User: Which surface does this minibinder cover on its target, a YCII-related domain-containing protein from Tessaracoccus?

Target: MPKYLISMYGPTAPDPTRDEGKDVEAHDAYGQQITTEGILRFACAVVDPDATVTLGNTHDHAADAEPKSSLVGVYVIEIDSMDEALAVAQRNPINEQGGYLEVREIEA

Starting binder: LRRVTQREAARRYLEVSGRRDAPEILRELLDFFRRNFGINRIQFFMNDRGDVYIKLRSPKLVIIFAVEEIPAMMRFKELYERIFGR

Predicted structure:
């Protein structure tokens, strides 16, 4: 059964019109759902996205001046297909909270 | 989800892996996370399907994984120890 890595990216800035407590509750409920369904394999939250260090080749600093979404968490699910993995990812409340996801198949 | 013990989690890992040293492997992995990642709360859960999960928690870190992922977590431990000597 294939595994899928789902990367979670938060909004570029906090939205002051949103209720942070309800947003946290939605994330907790989503996590409980996929754990109860038996599809979750691994999850990790990023401590401080602003403390991220990028390594590799030198890049033009002017190109990096724009606001960017930060990785806020990752999780791995085991499920039958990409279509099913996308359906699980679309249930993630981050989609309604100004964030987005990337879904990749990985080695089982 | 219901709470289970470390002994129950080790038993489940033995069942899925066949490793008779499952309790020792789990203990070593948990001690590694306590030493190196400030983990101060460890919880074990079972769902209605019999899957067992390990939740590691500190003020700044939450990690959850199924017991089937213990080999991958042990490979992470080995890499970490090679890089940082701990």
């Amino acid at each position: 059964m294939p595994k899928y890595l789902i990367s979670m990216y938060g909004p570029t800035a906090p939205d002051p019109t949103r209720d942070e407590g309800k947003d946290v509750e939605a994330h907790d409920a989503y996590g409980q759902q996929i754990t109860t369904e038996g599809i979750l394999r691994f999850a990790c939250a990023v401590v401080d996205p602003d403390a991220t260090v990028t390594l590799g080749n030198t890049h033009d600093h002017a190109a990096d001046a724009e606001p960017k979404s930060s990785l806020v968490g990752v999780y791995v699910i085991e499920i039958d297909s990409m279509d099913e993995a996308l359906a699980v990812a679309q249930r993630n409340p981050i989609n309604e909270q100004g964030g987005y996801l990337e879904v990749r198949e990985i080695e089982a | 989800l219901r709470r289970v013990t470390q002994r129950e989690a080790a038993r489940r890992y033995l069942e899925v892996s066949g490793r008779r040293d499952a309790p020792e492997i789990l203990r070593e992995l948990l001690d590694f996370f306590r030493r190196n990642f400030g983990i101060n709360r460890i919880q074990f859960f079972m769902n209605d399907r019999g899957d067992v999960y390990i939740k590691l928690r500190s003020p700044k870190l939450v990690i959850i994984f199924a017991v089937e992922e213990i080999p991958a977590m042990m490979r992470f431990k080995e890499l970490y120890e090679r890089i940082f000597g701990r």

Model: It covers the target's strand from R41 to V46, the loop before it and the helix around T35. The binder's third strand pairs with that strand through backbone hydrogen bonds, while its I63, F65 and M73 gather around target F42. All structures and outcomes here are computed rather than measured, so real binding may differ.

User: What does L1D+R49V do to the binder?

Model: L1 rests against target T35, and R49 skims target T36, E37 and G38. With both replaced, predicted affinity is much lower, and the binder has no reliable placement. A charge may suit the T35 patch less than leucine does, though either mutation could be responsible.

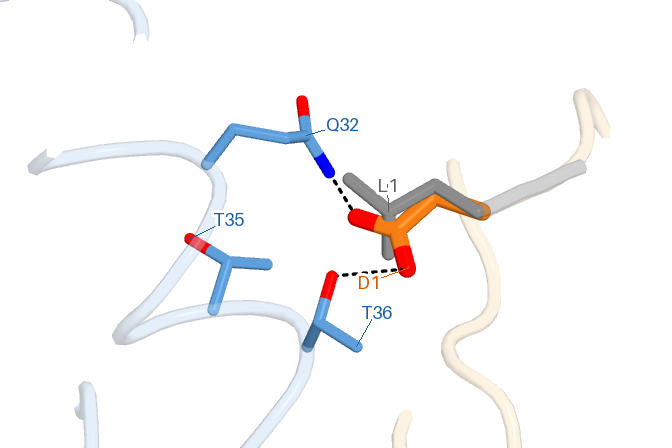
L1D near target Q32, T35 and T36, with the old side chain gray, the new one orange and target residues blue. These views use one predicted model apiece and draw its polar contacts as dashes; the text counts only contacts that most of the models share.

User: What about L1I+E69A?

Model: Besides L1's contact with target T35, this alters E69, which forms a salt bridge with target K3 and lies against R41. Predicted affinity falls sharply, and the complex becomes uncertain. Alanine cannot pair with those basic residues, a plausible cause, but isoleucine's different shape may also matter.

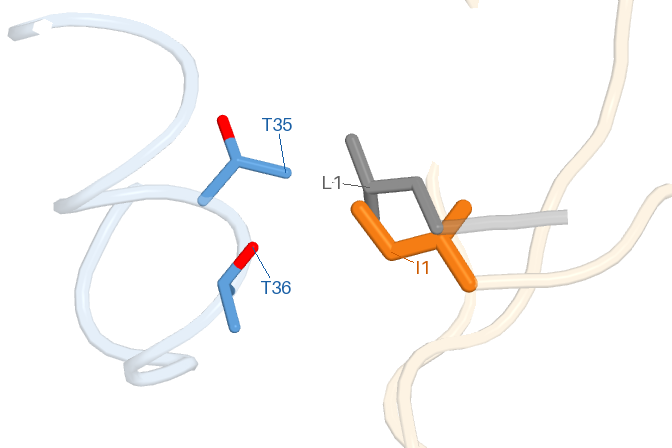
L1I beside target T35 and T36.

User: And N47S?

Model: Binder N47, on the first strand, hydrogen-bonds to the backbone of target T35. Serine gives far lower predicted affinity and no dependable binding mode. It is still polar, but probably too short to make the same bond.

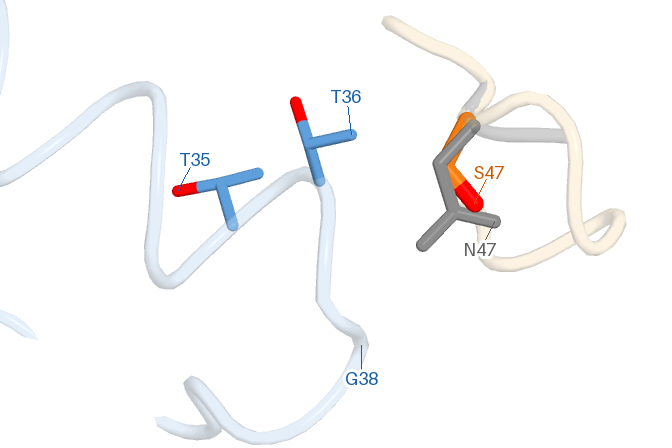
N47S with target T35, T36 and G38.

User: How does V62I+I63W+F65E+A66W fare?

Model: All sit on the pairing strand. V62 and A66 bond to the backbones of target A45 and R41, A66 also touches R41, and I63 and F65 contact target F42. Predicted affinity is much lower, with no convincing arrangement. Bulky tryptophans and a charge beside F42 could each disrupt the pairing.

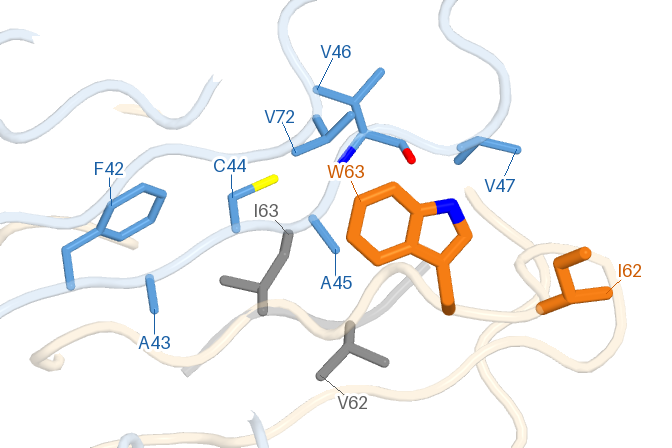
I63W and V62I laid onto the earlier design's pose, along target F42 to V47.

User: What happens with F45Q+V62I?

Model: Binder F45, on the first strand, has no lasting target contact, while V62 pairs with target A45. Predicted affinity is higher, making this variant the current lead. I62 keeps the backbone bond, L1 gains target Q32, and A66 stops resting against target R41. Isoleucine adds nonpolar bulk while still favoring a strand, which may help, but Q45 could contribute indirectly.

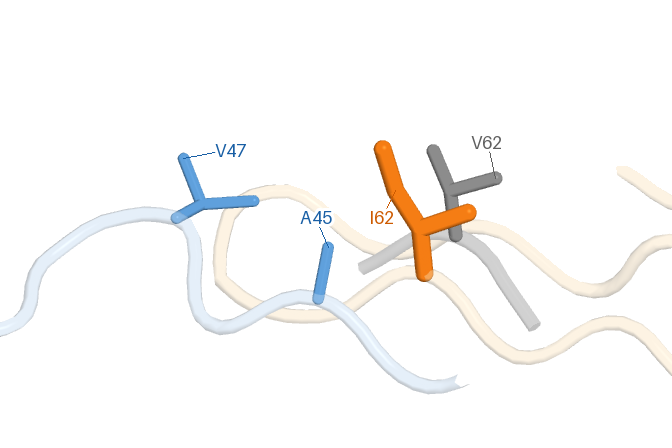
V62I next to target A45 and V47.

User: What does L1W+E69F do?

Model: In the current lead, L1 touches target Q32 and T35, and E69 forms salt bridges with target K3 and R41. The aromatic pair lowers predicted affinity greatly and leaves the docking unresolved. Phenylalanine removes the charge pairing, and tryptophan may fit poorly against the helix.

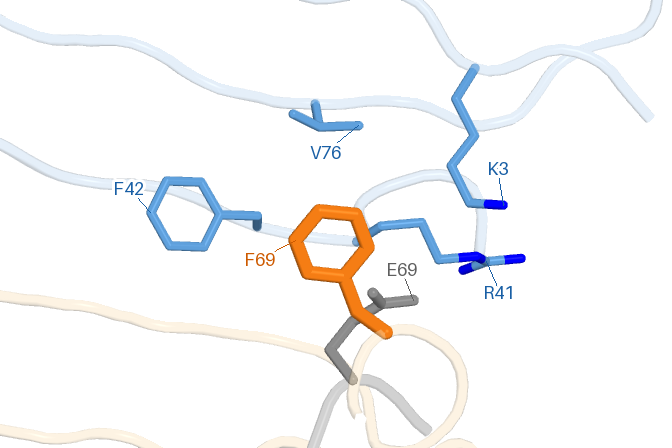
E69F among target K3, R41, F42 and V76.

User: And R3L+P59K?

Model: Both are in binder loops: R3 makes no consistent target contact, and P59 only grazes target V47. Predicted affinity rises, so this becomes the current lead. Neither new residue makes a new contact, although N47 now leans on target T36 and I63 eases away from F42. The contacts don't clearly explain the gain.

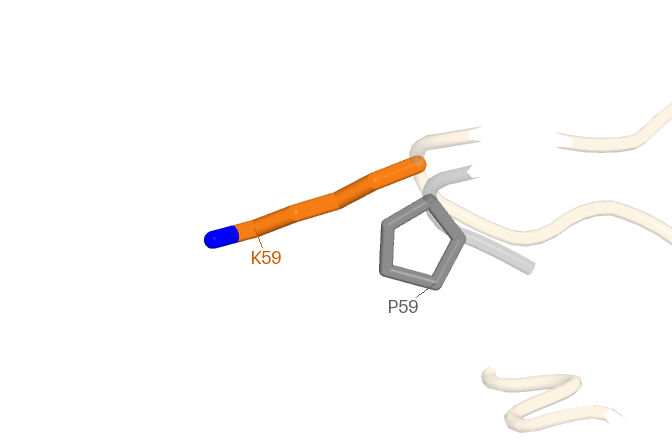
P59K, with no target residue close enough to be drawn.

User: How about R49T+R57H+I64Q+A66D?

Model: R49 now hydrogen-bonds to the backbone of target E37, and R57 brushes target D28. I64 contacts target L40 and pairs with A43, while A66 pairs with target R41. Predicted affinity drops steeply, and no trustworthy complex emerges. Aspartate is a poor strand former and glutamine is more polar than isoleucine, but the cause cannot be singled out.

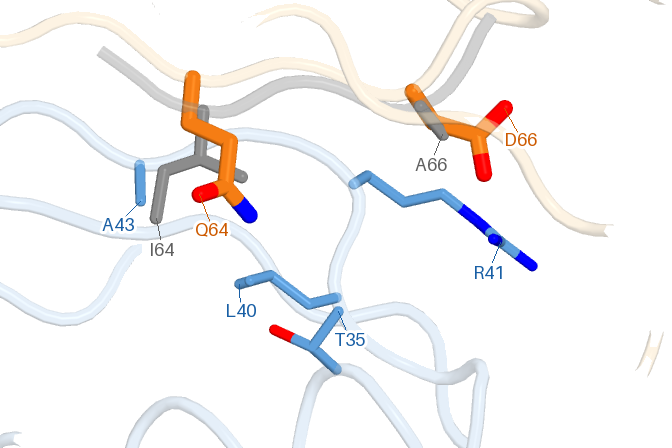
I64Q and A66D facing target T35, L40, R41 and A43.

User: What comes of Y53L+F65Q?

Model: Y53, on the second strand, lies against target T35 and L40 and hydrogen-bonds to the L40 backbone. F65 meets target F42. Without these rings, predicted affinity is far lower and the binder's position is uncertain. Leucine cannot supply the hydroxyl's bond, and glutamine is probably a poorer partner for F42.

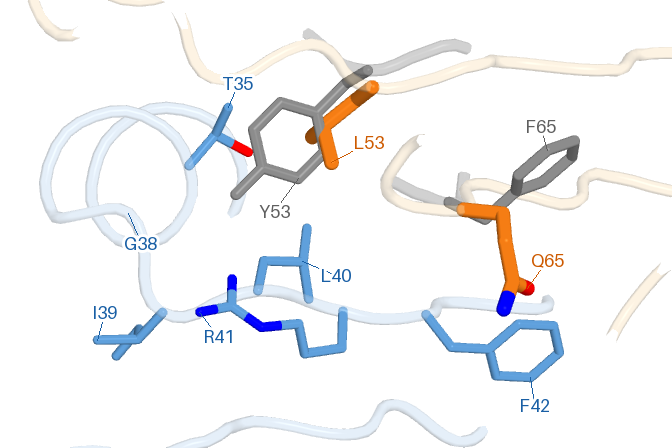
Y53L and F65Q near target T35, L40 and F42.

User: And R12K+R49K+I62V+E78R?

Model: The binder's helical R12 and E78 have no regular target contacts. R49 bonds to target E37, and I62 pairs with target A45 and touches V47. This variant has lower predicted affinity. K49 and V62 preserve the hydrogen bonds, and I63 and A66 regain target F42 and R41, but valine loses V47. That suggests isoleucine's extra carbon is useful, though the other mutations cloud the comparison.

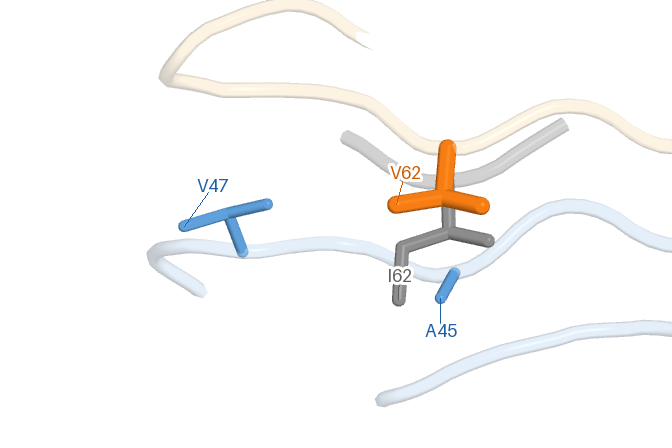
I62V beside target A45 and V47.

User: What about L1H+I62W?

Model: L1 sits against target Q32 and T35, and I62 against target V47 while pairing with A45. Predicted affinity is much lower, with no well-defined placement. Tryptophan may crowd the strand pairing, or histidine may be a poor substitute at the helix.

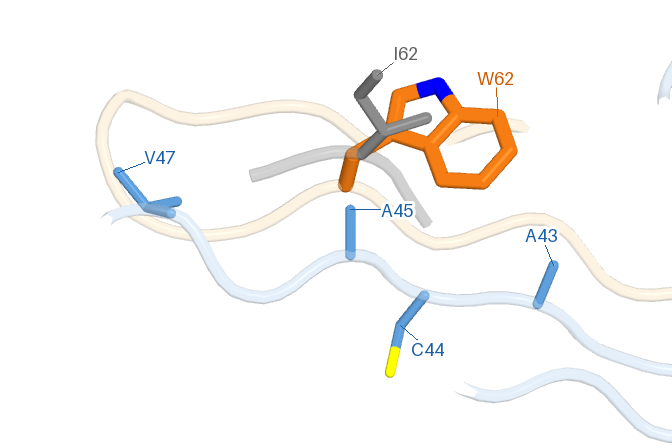
I62W along target A43, C44, A45 and V47.

User: How does R57A+I62K do?

Model: R57 makes only glancing contact with target D28, while I62 engages target A45 and V47. There is a large fall in predicted affinity. K62 keeps the A45 bond but loses V47, as does the backbone of binder K60, and N47 leaves target T36. New contacts from Y53 to target T35 and I63 to F42 don't compensate. Lysine probably suits this nonpolar spot poorly, although losing arginine near D28 may also cost something.

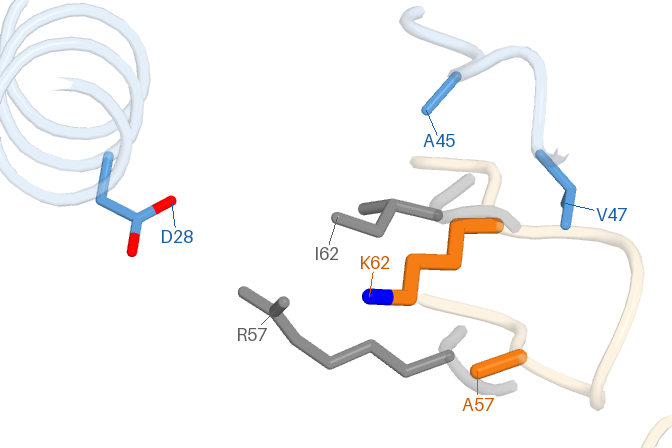
I62K and R57A with target D28, A45 and V47.

User: And L1F+D51E?

Model: L1 contacts target Q32 and T35, and binder D51, on the second strand, just reaches target G38. Predicted affinity comes out far lower, without a reliable complex. Every replacement of L1 so far accompanies such a loss, hinting that leucine's shape matters, but none comes alone.

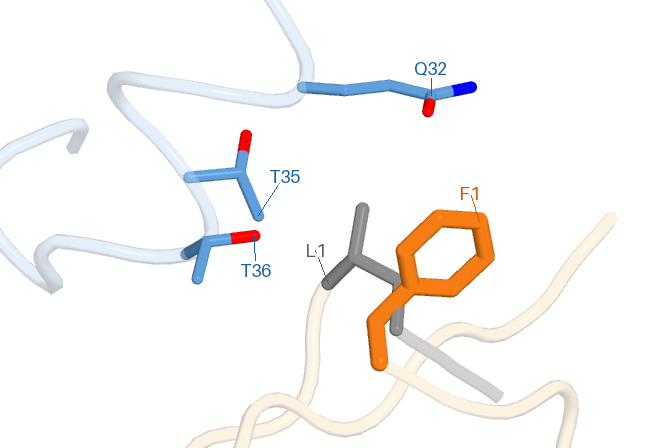
L1F near target Q32, T35 and T36.

User: What does A66I do?

Model: In the current lead, A66 only pairs with the backbone of target R41. Predicted affinity is higher with isoleucine, and this variant takes over as the current lead. I66 keeps that bond and adds side-chain contact with R41. A branched, strand-favoring residue probably fits well along arginine's hydrocarbon stem.

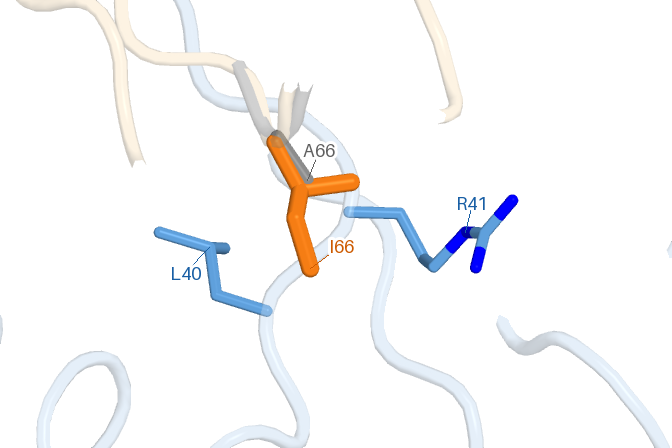
A66I beside target L40 and R41.

User: What about I64H+L79K?

Model: I64 touches target L40 and pairs with A43, while L79, on the third helix, has no persistent target contact. Predicted affinity goes down. H64 keeps both interactions and also reaches target T35, so the contacts don't explain the loss. Lysine might unsettle the binder's own helix packing.

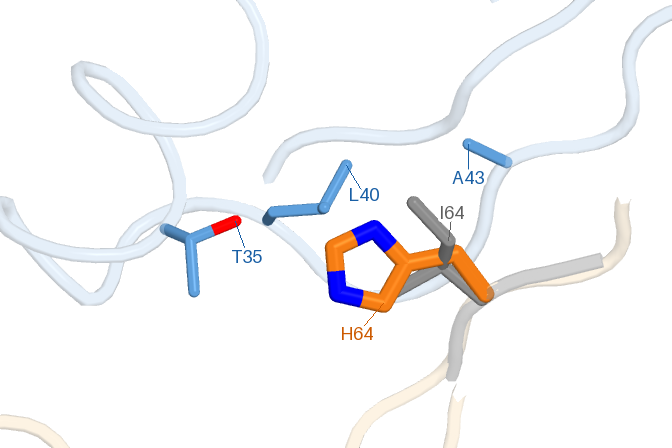
I64H with target T35, L40 and A43.

User: And I63E+I66V?

Model: I63 now only skims target F42, A43 and C44, and I66 lies along target R41. The result is lower predicted affinity. E63 contacts F42 and C44, V66 retains R41, and R49 meets target G38, but I64 loses target L40. Placing a charge against nonpolar residues may cost more than the contact earns, and valine offers less surface.

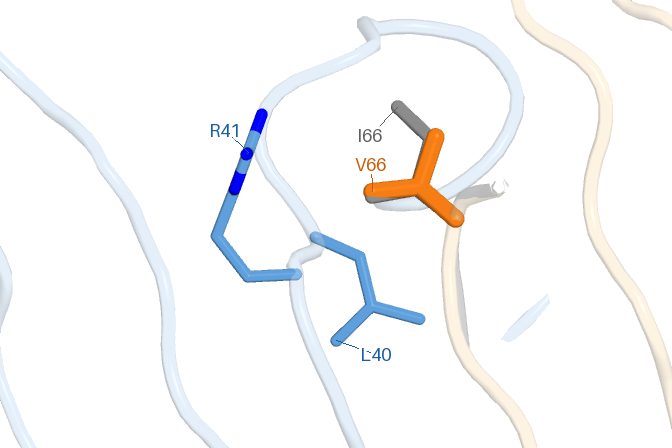
I66V next to target L40 and R41.

User: How does I64F fare?

Model: I64 still contacts target L40 and pairs with A43. Phenylalanine lowers predicted affinity. It keeps those interactions and adds target T35, while R49, L61 and I63 pick up target G38, C44 and F42. However, L1 loses target Q32, N47 loses T36, and R49 loses its bond to E37. The large ring seems to shift the binder against the target's helix.

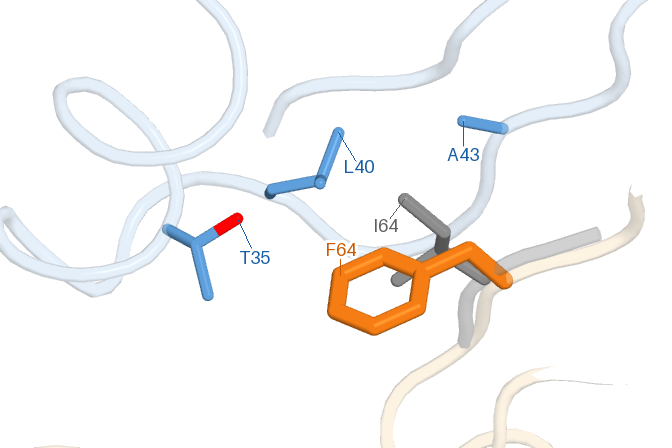
I64F among target T35, L40 and A43.

User: What happens with L1Y+Y53F+I63V+F65M?

Model: L1 touches target Q32 and T35, Y53 contacts target T35 and bonds to L40, I63 grazes target F42 to C44, and F65 meets F42. Predicted affinity is much lower, and the binding mode is unclear. Losing Y53's hydroxyl or F65's ring could matter, as could the other mutations.

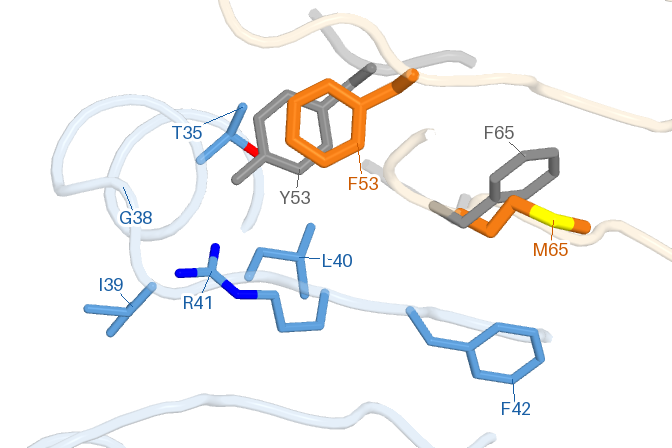
Y53F and F65M near target T35, L40 and F42.

User: And L14R+D51N+I63F+I64H?

Model: L14, on the first helix, has no stable target contact. D51 brushes target G38, I63 skims target F42 to C44, and I64 engages target L40 and A43. Predicted affinity is higher, making this the current lead. F63 settles against F42 and C44, H64 adds target T35, and L61 gains target V46, while R14 and N51 add no contacts. An aromatic partner for F42 is a plausible reason, but no mutation is isolated, and H64 also appears in a variant with lower predicted affinity.

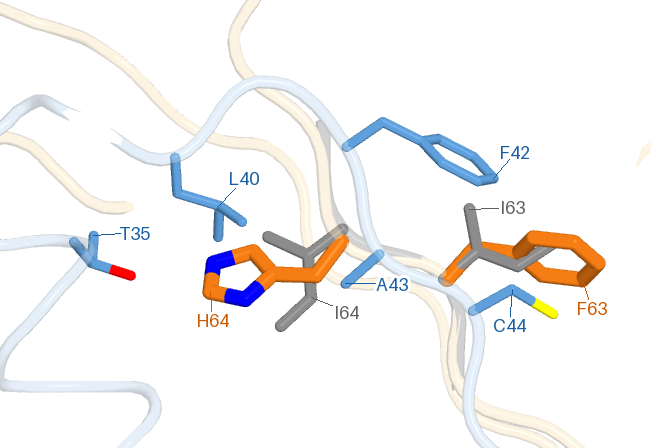
I64H and I63F against target T35, L40, F42, A43 and C44.

User: Which design is best overall?

Model: That last variant, which carries F45Q+V62I, R3L+P59K, A66I and L14R+D51N+I63F+I64H. Its predicted affinity is far higher than the starting binder's, and its interface is modelled with confidence.

Final binder: LRLVTQREAARRYREVSGRRDAPEILRELLDFFRRNFGINRIQFQMNDRGNVYIKLRSKKLIFHFIVEEIPAMMRFKELYERIFGR

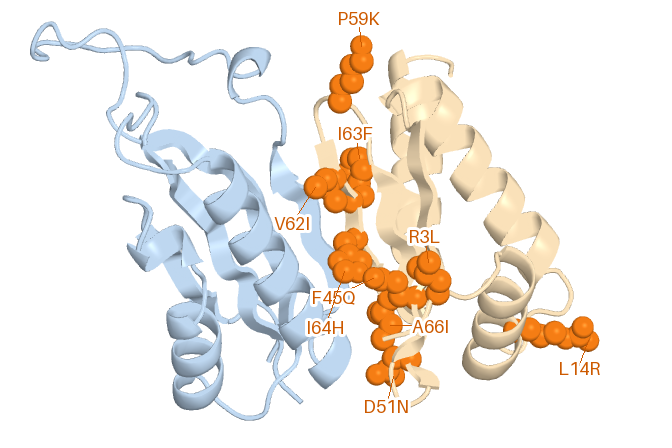
The final complex, with the target pale blue, the binder pale orange and side chains that differ from the start as orange spheres.

User: What does this target want from a binder?

Model: The predictions favor a paired strand, with binder positions 60, 62, 64 and 66 bonding to the backbones of target V47, A45, A43 and R41. Isoleucine suits 62, beside target V47, and 66, along target R41. Target F42 is best served by nonpolar partners, here F63, F65 and M73, with L61 covering target V46. Position 64 accommodates isoleucine or histidine, while phenylalanine does worse.

Around target T35 and L40, they favor keeping leucine at binder position 1, asparagine at 47 and tyrosine at 53, the latter two bonding to the target's backbone. An acidic residue at 69 complements target R41.

They disfavor shortening N47 to serine, placing tryptophans or charges on the pairing strand, and removing Y53's hydroxyl, F65's ring or E69's charge. Only N47S, A66I and I64F are tested alone, so the other preferences are inferred from combined mutations.